Engineer: The target is dihydroneopterin aldolase from a marine metagenome: MGKIYLNRAHFYAYHGCMEEEGVVGGGYVVDVVVEFDLSAVEKSHNLKDTVNYIKVFNCVKKEMKKPARLLETLLERTVSSLKKIHPSITSVEVKIEKTNPPIGGDVGSVAISKKV

The starting nanobody, numbered sequentially along its chain, is: EVQLQASGGGLVQAGGSLRLSCAASGRTPIILTEAWFRQAPGKEREFVTAISRIDGSTSYTDSVKGRFTISRDNAKNTVYLEMNSLKPEDTAVYYCATAEFSMSDLAEFAELYDYWGQGTQVTVSS

Predicted complex (target, then binder):
Amino acid sequence: MGKIYLNRAHFYAYHGCMEEEGVVGGGYVVDVVVEFDLSAVEKSHNLKDTVNYIKVFNCVKKEMKKPARLLETLLERTVSSLKKIHPSITSVEVKIEKTNPPIGGDVGSVAISKKV
Amino acid sequence: EVQLQASGGGLVQAGGSLRLSCAASGRTPIILTEAWFRQAPGKEREFVTAISRIDGSTSYTDSVKGRFTISRDNAKNTVYLEMNSLKPEDTAVYYCATAEFSMSDLAEFAELYDYWGQGTQVTVSS
Repeated sequence: MGKIYLNRAHFYAYHGCMEEEGVVGGGYVVDVVVEFDLSAVEKSHNLKDTVNYIKVFNCVKKEMKKPARLLETLLERTVSSLKKIHPSITSVEVKIEKTNPPIGGDVGSVAISKKV
Repeated sequence: EVQLQASGGGLVQAGGSLRLSCAASGRTPIILTEAWFRQAPGKEREFVTAISRIDGSTSYTDSVKGRFTISRDNAKNTVYLEMNSLKPEDTAVYYCATAEFSMSDLAEFAELYDYWGQGTQVTVSS
């Protein structure tokens, strides 16, 4: 079993249900762990048959560019997309952190996570 | 959309110095990483240096450490490359690039950068 980590990938994006969030945007941090079956790579000796962190990153970037009104929607969508990028993937875990959230009070960030 | 304009290249003798500039315009708030890459004739494009807008951290390819310095002027939306102690092997077209993400482990991968300048030629004579 192999693992790919994206650790603290920072994005500027336009998620949220408040109108100013869609115009001004905000900061986000995404952490990802993808587990995959190495035996498919060993058997084929073909790099095209492997999961790599560039493929994982591009998937996350694509989802982060599509505004979502709820972080939960973004999280579920991101997990689903990552699970589908290659059949060798056995597990996906994603954490999405929103910095300086508009929730009233001095909160540095909020985050949600999901593993499938 | 972001537009990038690179400038400051030229011909310089070995041991000399140059300063490259890359001015960004357009939707610049989406820029989280700014970088310089270079491509010498007959070679693949290679990473030179990057700076993060998140924490100001920098990274450099080994061959330029101690000689090159990346910096940013926030007011002008301009990133600079100060090149000192130039060597003939530094001869290349230098490209600035920007990305909508910041992650230090990924800064050297050109395929992850979203916007590119047209490049500026640096020629170092012996």

Analyst: All structures here are computer models, and the effects on binding are predicted from them rather than measured.

Engineer: The binder's Ile54, in CDR2, rests against the target's His10. Is it true that Ile54 to Ser would leave binding unaffected?

Analyst: No, predicted binding drops, so the starting design remains the parent. The candidate has no reliably modelled binding position, but serine probably gives up useful nonpolar contact with the histidine ring.

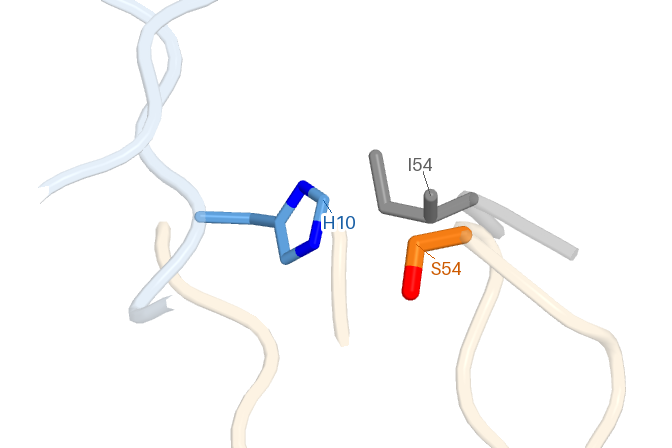
Ile54 to Ser beside target His10, with the old side chain gray, the new one orange and target residues blue. Each close-up shows one of several predicted models, with close polar atoms joined by dashes; the text goes by what most predictions agree on, which may be fewer bonds.

Engineer: Ile30, in CDR1, only grazes the target's Tyr12 and Tyr14. Is binding enhanced by Ile30 to Ser?

Analyst: Yes, it is predicted to be greatly enhanced, and this candidate becomes the parent. Serine settles against Tyr12, and the binder's Glu100 gains a backbone-to-backbone hydrogen bond with that tyrosine. Binder Met103 loses contact with target Asn7, and binder Leu112 with target Ile54. The smaller side chain may let the backbones approach closely enough to pair.

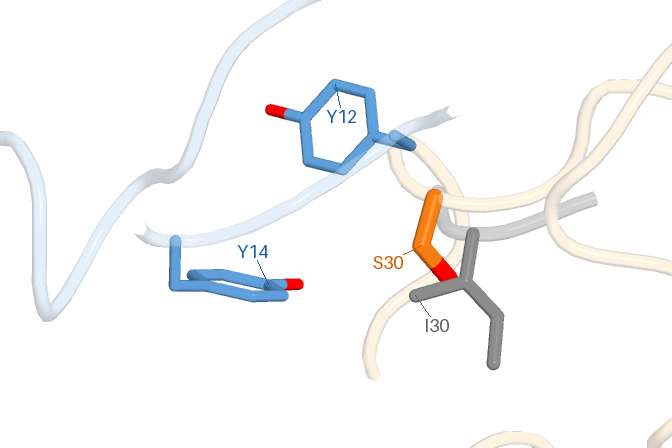
Ile30 to Ser, with target Tyr12 and Tyr14.

Engineer: Asp114, in CDR3, forms salt bridges with the target's Lys61 and Lys65. Can you tell me how binding shifts, if at all, with Asp114 to Ser?

Analyst: Computed binding shifts sharply downward, so the parent stays. Serine hardly reaches either lysine, and the binder's Glu100 also loses its salt bridge to Lys65. These helical lysines appear to need a negative partner.

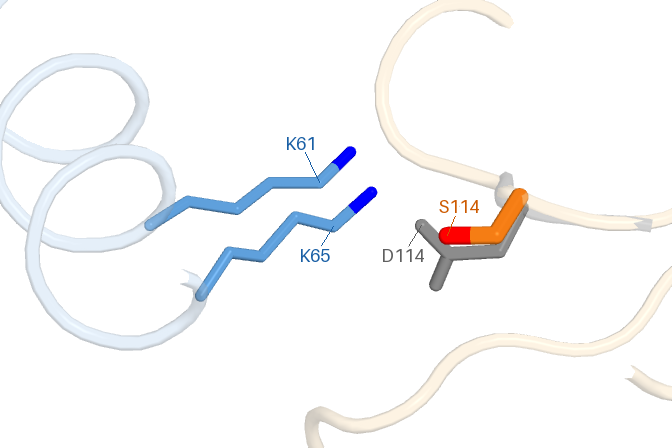
Asp114 to Ser, with target Lys61 and Lys65.

Engineer: Ser102, in CDR3, pairs its backbone with that of target His10. I need a binder at least as good as the parent. Does Ser102 to Thr clear that bar?

Analyst: No, it falls short in the predictions and is set aside. Threonine keeps the backbone hydrogen bond and adds packing against His10, so the contacts don't explain the decline.

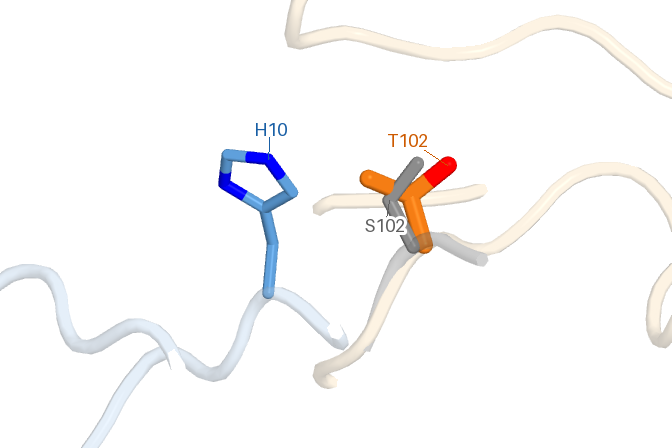
Ser102 to Thr, with target His10.

Engineer: Phe109, in CDR3, lies against the target's Ile54. What does Phe109 to Tyr do to the strength of the complex?

Analyst: Nothing notable is predicted, and phenylalanine stays. Tyrosine makes the same contact, suggesting that the ring does the work and the hydroxyl adds little.

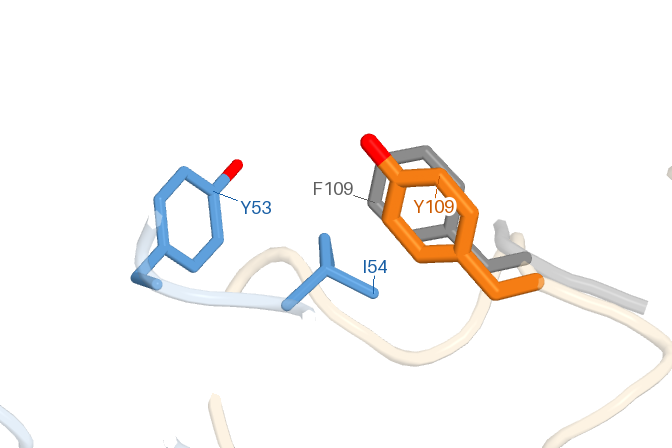
Phe109 to Tyr, with target Tyr53 and Ile54.

Engineer: Phe101, in CDR3, touches the target's Phe11 and Phe57. Is it true that Phe101 to Tyr would leave binding unaffected?

Analyst: No, binding is expected to drop, so the parent stands. Tyrosine touches both rings too, leaving no obvious cause. Its hydroxyl may be awkward to accommodate beside this nonpolar patch.

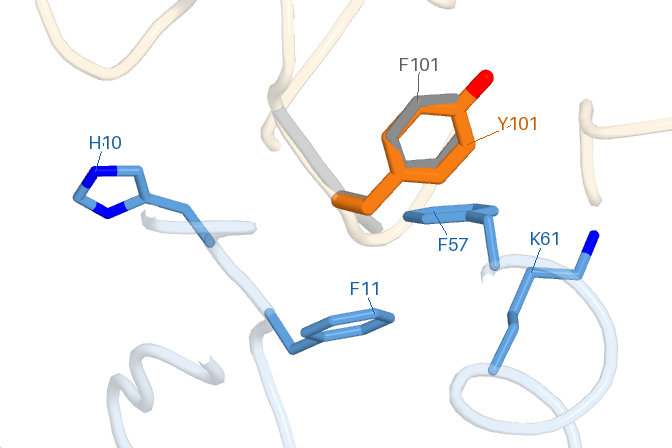
Phe101 to Tyr, with target His10, Phe11, Phe57 and Lys61.

Engineer: Pro29, in CDR1, just brushes target Tyr12. Is binding enhanced by Pro29 to Phe?

Analyst: No, modelled binding is essentially unaltered, and proline stays. Phenylalanine packs against Tyr12, and binder Met103 regains target Asn7, but the added contact brings no clear benefit.

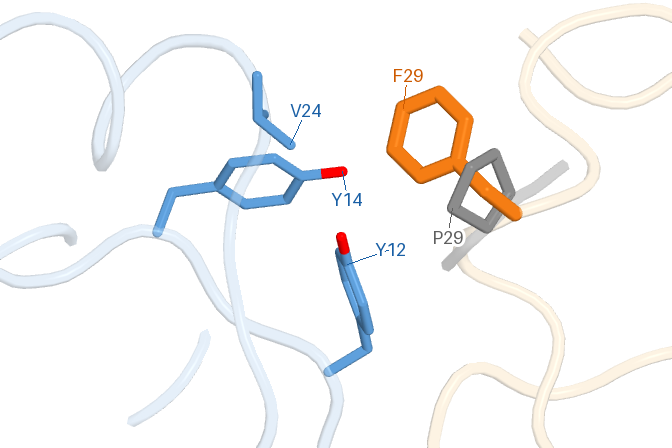
Pro29 to Phe, with target Tyr12, Tyr14 and Val24.

Engineer: The binder's Ser30 sits against target Tyr12. How does binding shift, if at all, with Ser30 to Tyr?

Analyst: It shifts far downward in the predictions, so serine is kept. The complex is too uncertain to read contacts from. A bulky ring plausibly obstructs the close approach that serine allows.

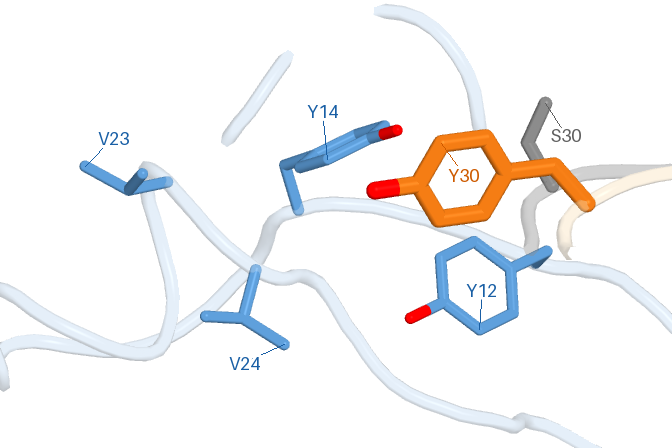
Ser30 to Tyr, with target Tyr12, Tyr14, Val23 and Val24.

Engineer: Arg27, in CDR1, leans on Tyr14 in a target loop. Does Arg27 to Gln give me a binder at least as good as the parent?

Analyst: Yes, it roughly matches the parent's predicted binding, though it isn't carried forward. Glutamine hydrogen-bonds to Tyr14, perhaps making up for the lost packing.

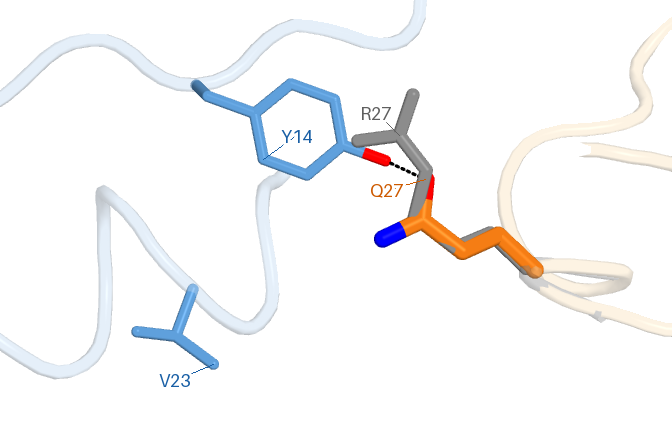
Arg27 to Gln, with target Tyr14 and Val23.

Engineer: Starting from that same arginine against target Tyr14, what does Arg27 to Lys do to the strength of the complex?

Analyst: Nothing notable, as computed, so arginine remains. Lysine only skims the target's Tyr14 and Val23, which suggests that little depends on this contact.

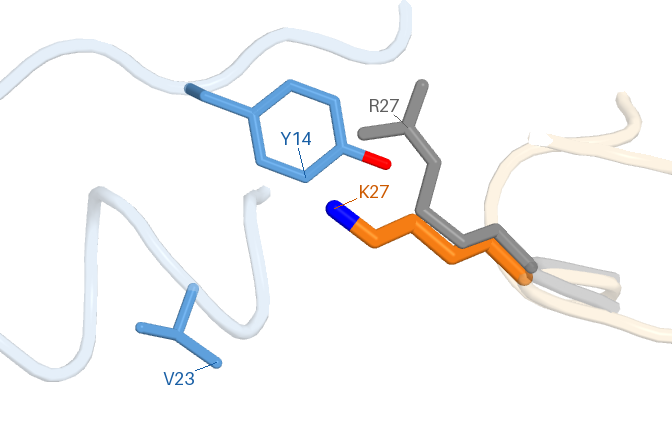
Arg27 to Lys, with target Tyr14 and Val23.

Engineer: The binder's Phe101 meets target Phe11 and Phe57. Is it true that Phe101 to Asn would leave binding unaffected?

Analyst: No, predicted binding rises, making this the new parent. Asparagine still touches both rings and adds packing and a hydrogen bond with target Lys61. Binder Ser102 gains packing against target His10 and another hydrogen bond to its backbone, while binder Met103 loses target Leu6 and Ala9. A short amide seems to suit this boundary between aromatic and charged residues.

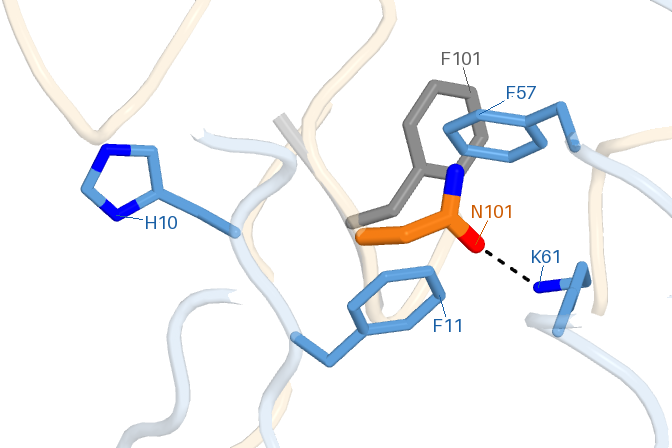
Phe101 to Asn, with target His10, Phe11, Phe57 and Lys61.

Engineer: In this parent, Ser30 still contacts target Tyr12. Is binding enhanced by Ser30 to Phe?

Analyst: No, it is predicted to be greatly diminished, and serine stays. Phenylalanine contacts target Tyr12 and Tyr14, and binder Met103 recovers target Leu6 and Ala9. However, binder Glu100 loses its salt bridge to target Lys65, and Ser102 loses its added His10 contacts. Bulk in CDR1 may disturb how CDR3 sits.

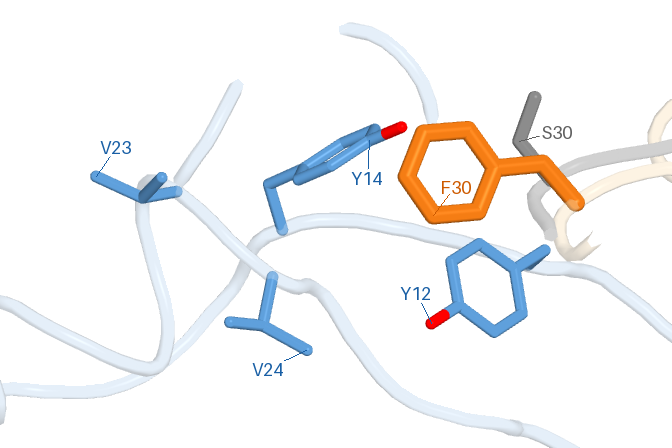
Ser30 to Phe, with target Tyr12, Tyr14, Val23 and Val24.

Engineer: The binder's Ser102 has backbone pairing, an extra hydrogen bond and packing with target His10. Can you tell me how binding shifts, if at all, with Ser102 to Tyr?

Analyst: Modelled binding shifts upward, and this candidate becomes the parent. Tyrosine gives up the extra bond but keeps the pairing and packing. Binder Met103 picks up target Leu6, Asn7 and Ala9, while binder Leu106 loses target Ile54. The gain may come from a broader surface against histidine or a better seated Met103.

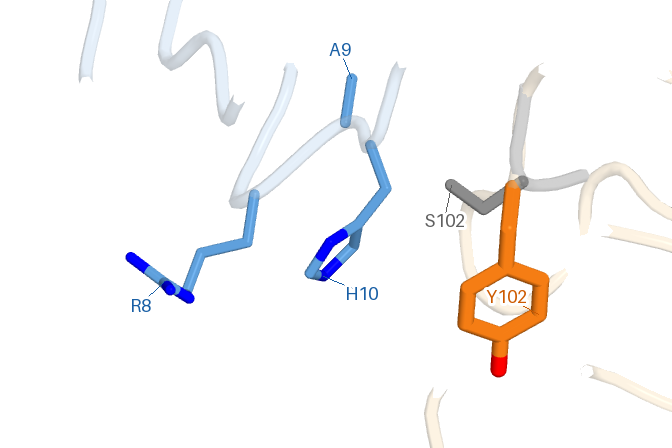
Ser102 to Tyr, with target Arg8, Ala9 and His10.

Engineer: The binder's Asp114 bridges target Lys61 and Lys65. With the parent as the bar, does Asp114 to Glu clear it?

Analyst: No, its predicted binding falls short, so aspartate stays. Glutamate keeps both salt bridges and packs against both lysines, but binder Asn101 loses its packing with Lys61. The longer side chain may unsettle that arrangement despite carrying the same charge.

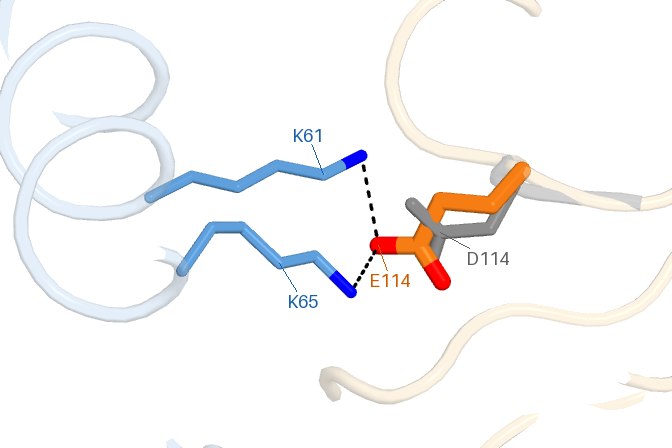
Asp114 to Glu, with target Lys61 and Lys65.

Engineer: The binder's Asn101 touches target Phe11, Phe57 and Lys61, hydrogen-bonding to the lysine. What does Asn101 to Gln do to the strength of the complex?

Analyst: It weakens the modelled complex, and asparagine is retained. Glutamine touches all three but loses the hydrogen bond. The backbone of binder Glu111 bonds to Lys61 instead, and binder Met103 loses target Phe57. The extra carbon probably misplaces the amide.

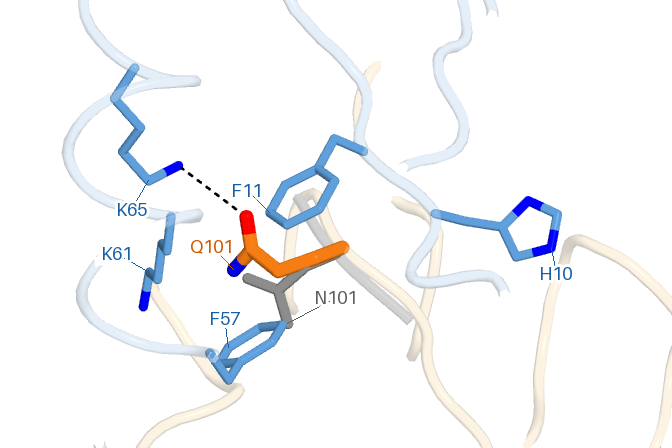
Asn101 to Gln, with target Phe11, Phe57 and Lys61 among the residues shown.

Engineer: The binder's Tyr102 packs against target His10 and pairs with its backbone. Is it true that Tyr102 to Thr would leave binding unaffected?

Analyst: No, computed binding drops, so tyrosine stays. Threonine keeps both interactions and adds a hydrogen bond to the His10 backbone, but binder Met103 loses target Asn7. Since threonine also trails serine, branching next to the backbone may fit poorly here.

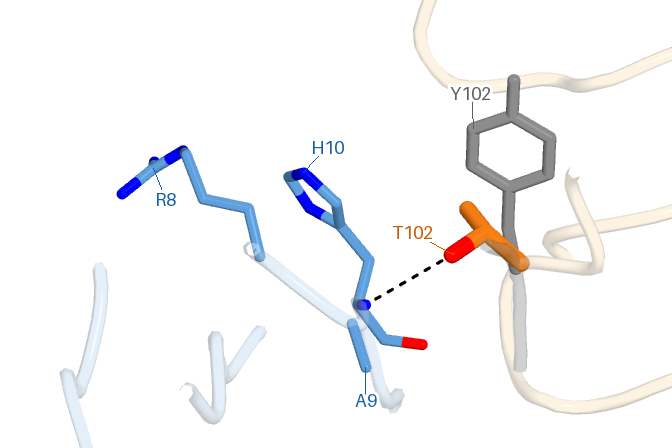
Tyr102 to Thr, with target Arg8, Ala9 and His10.

Engineer: The binder's Ser30 rests on target Tyr12. Is binding enhanced by Ser30 to Val?

Analyst: No, expected binding is diminished, and the parent stands. Valine keeps the Tyr12 contact, but binder Arg27 loses target Tyr14. Even modest nonpolar bulk seems unwelcome here.

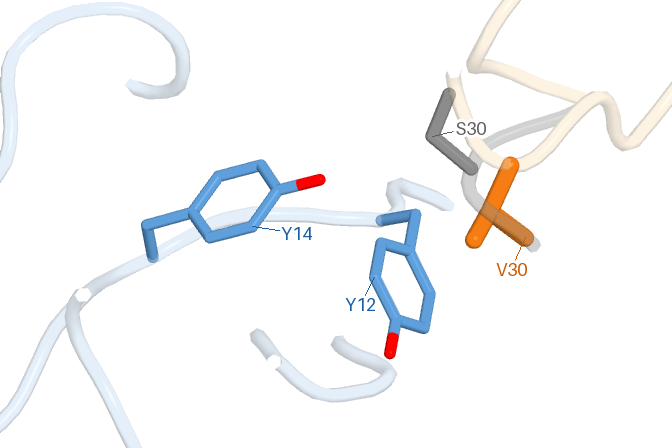
Ser30 to Val, with target Tyr12 and Tyr14.

Engineer: Which candidate ranks best overall?

Analyst: The one combining the replacements Ile30 to Ser, Phe101 to Asn and Ser102 to Tyr. Its interface is confidently modelled, and it is predicted to bind far better than the start. Its sequence is: EVQLQASGGGLVQAGGSLRLSCAASGRTPSILTEAWFRQAPGKEREFVTAISRIDGSTSYTDSVKGRFTISRDNAKNTVYLEMNSLKPEDTAVYYCATAENYMSDLAEFAELYDYWGQGTQVTVSS

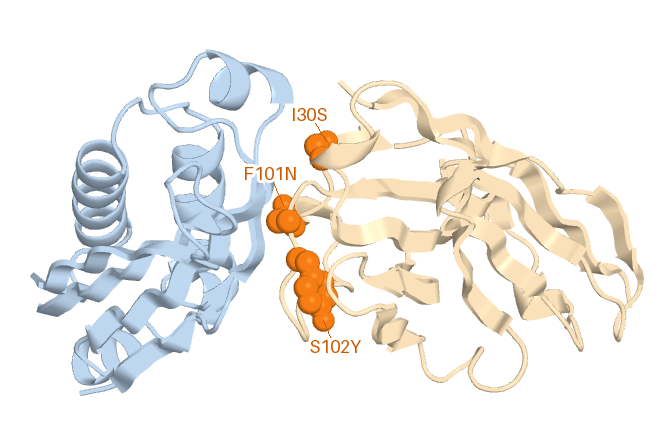
The whole final complex, with the target pale blue, the binder pale orange and side chains that differ from the start as orange spheres.

Engineer: What does this target want from a binder?

Analyst: The predictions favor a CDR3 that pairs with the target's strand, Glu100 with Tyr12 and Tyr102 with His10, backbone to backbone. They also favor polar partners for the target's helical lysines: Asp114 for both, Glu100 for Lys65 and the short amide of Asn101 for Lys61. Binder position 30 does best with a small serine, and binder position 54 prefers isoleucine to serine.

Nonpolar contacts surround these, though their importance is mostly untested. Binder Leu32 covers target His10 through Tyr12, binder Met103, Leu106 and Leu112 meet target Phe57, and binder Phe109 meets target Ile54. Binder positions 27, 29 and 109 tolerate the replacements tried. The predictions argue against larger side chains at 30, tyrosine or glutamine at 101, threonine at 102, and removing or lengthening the acid at 114.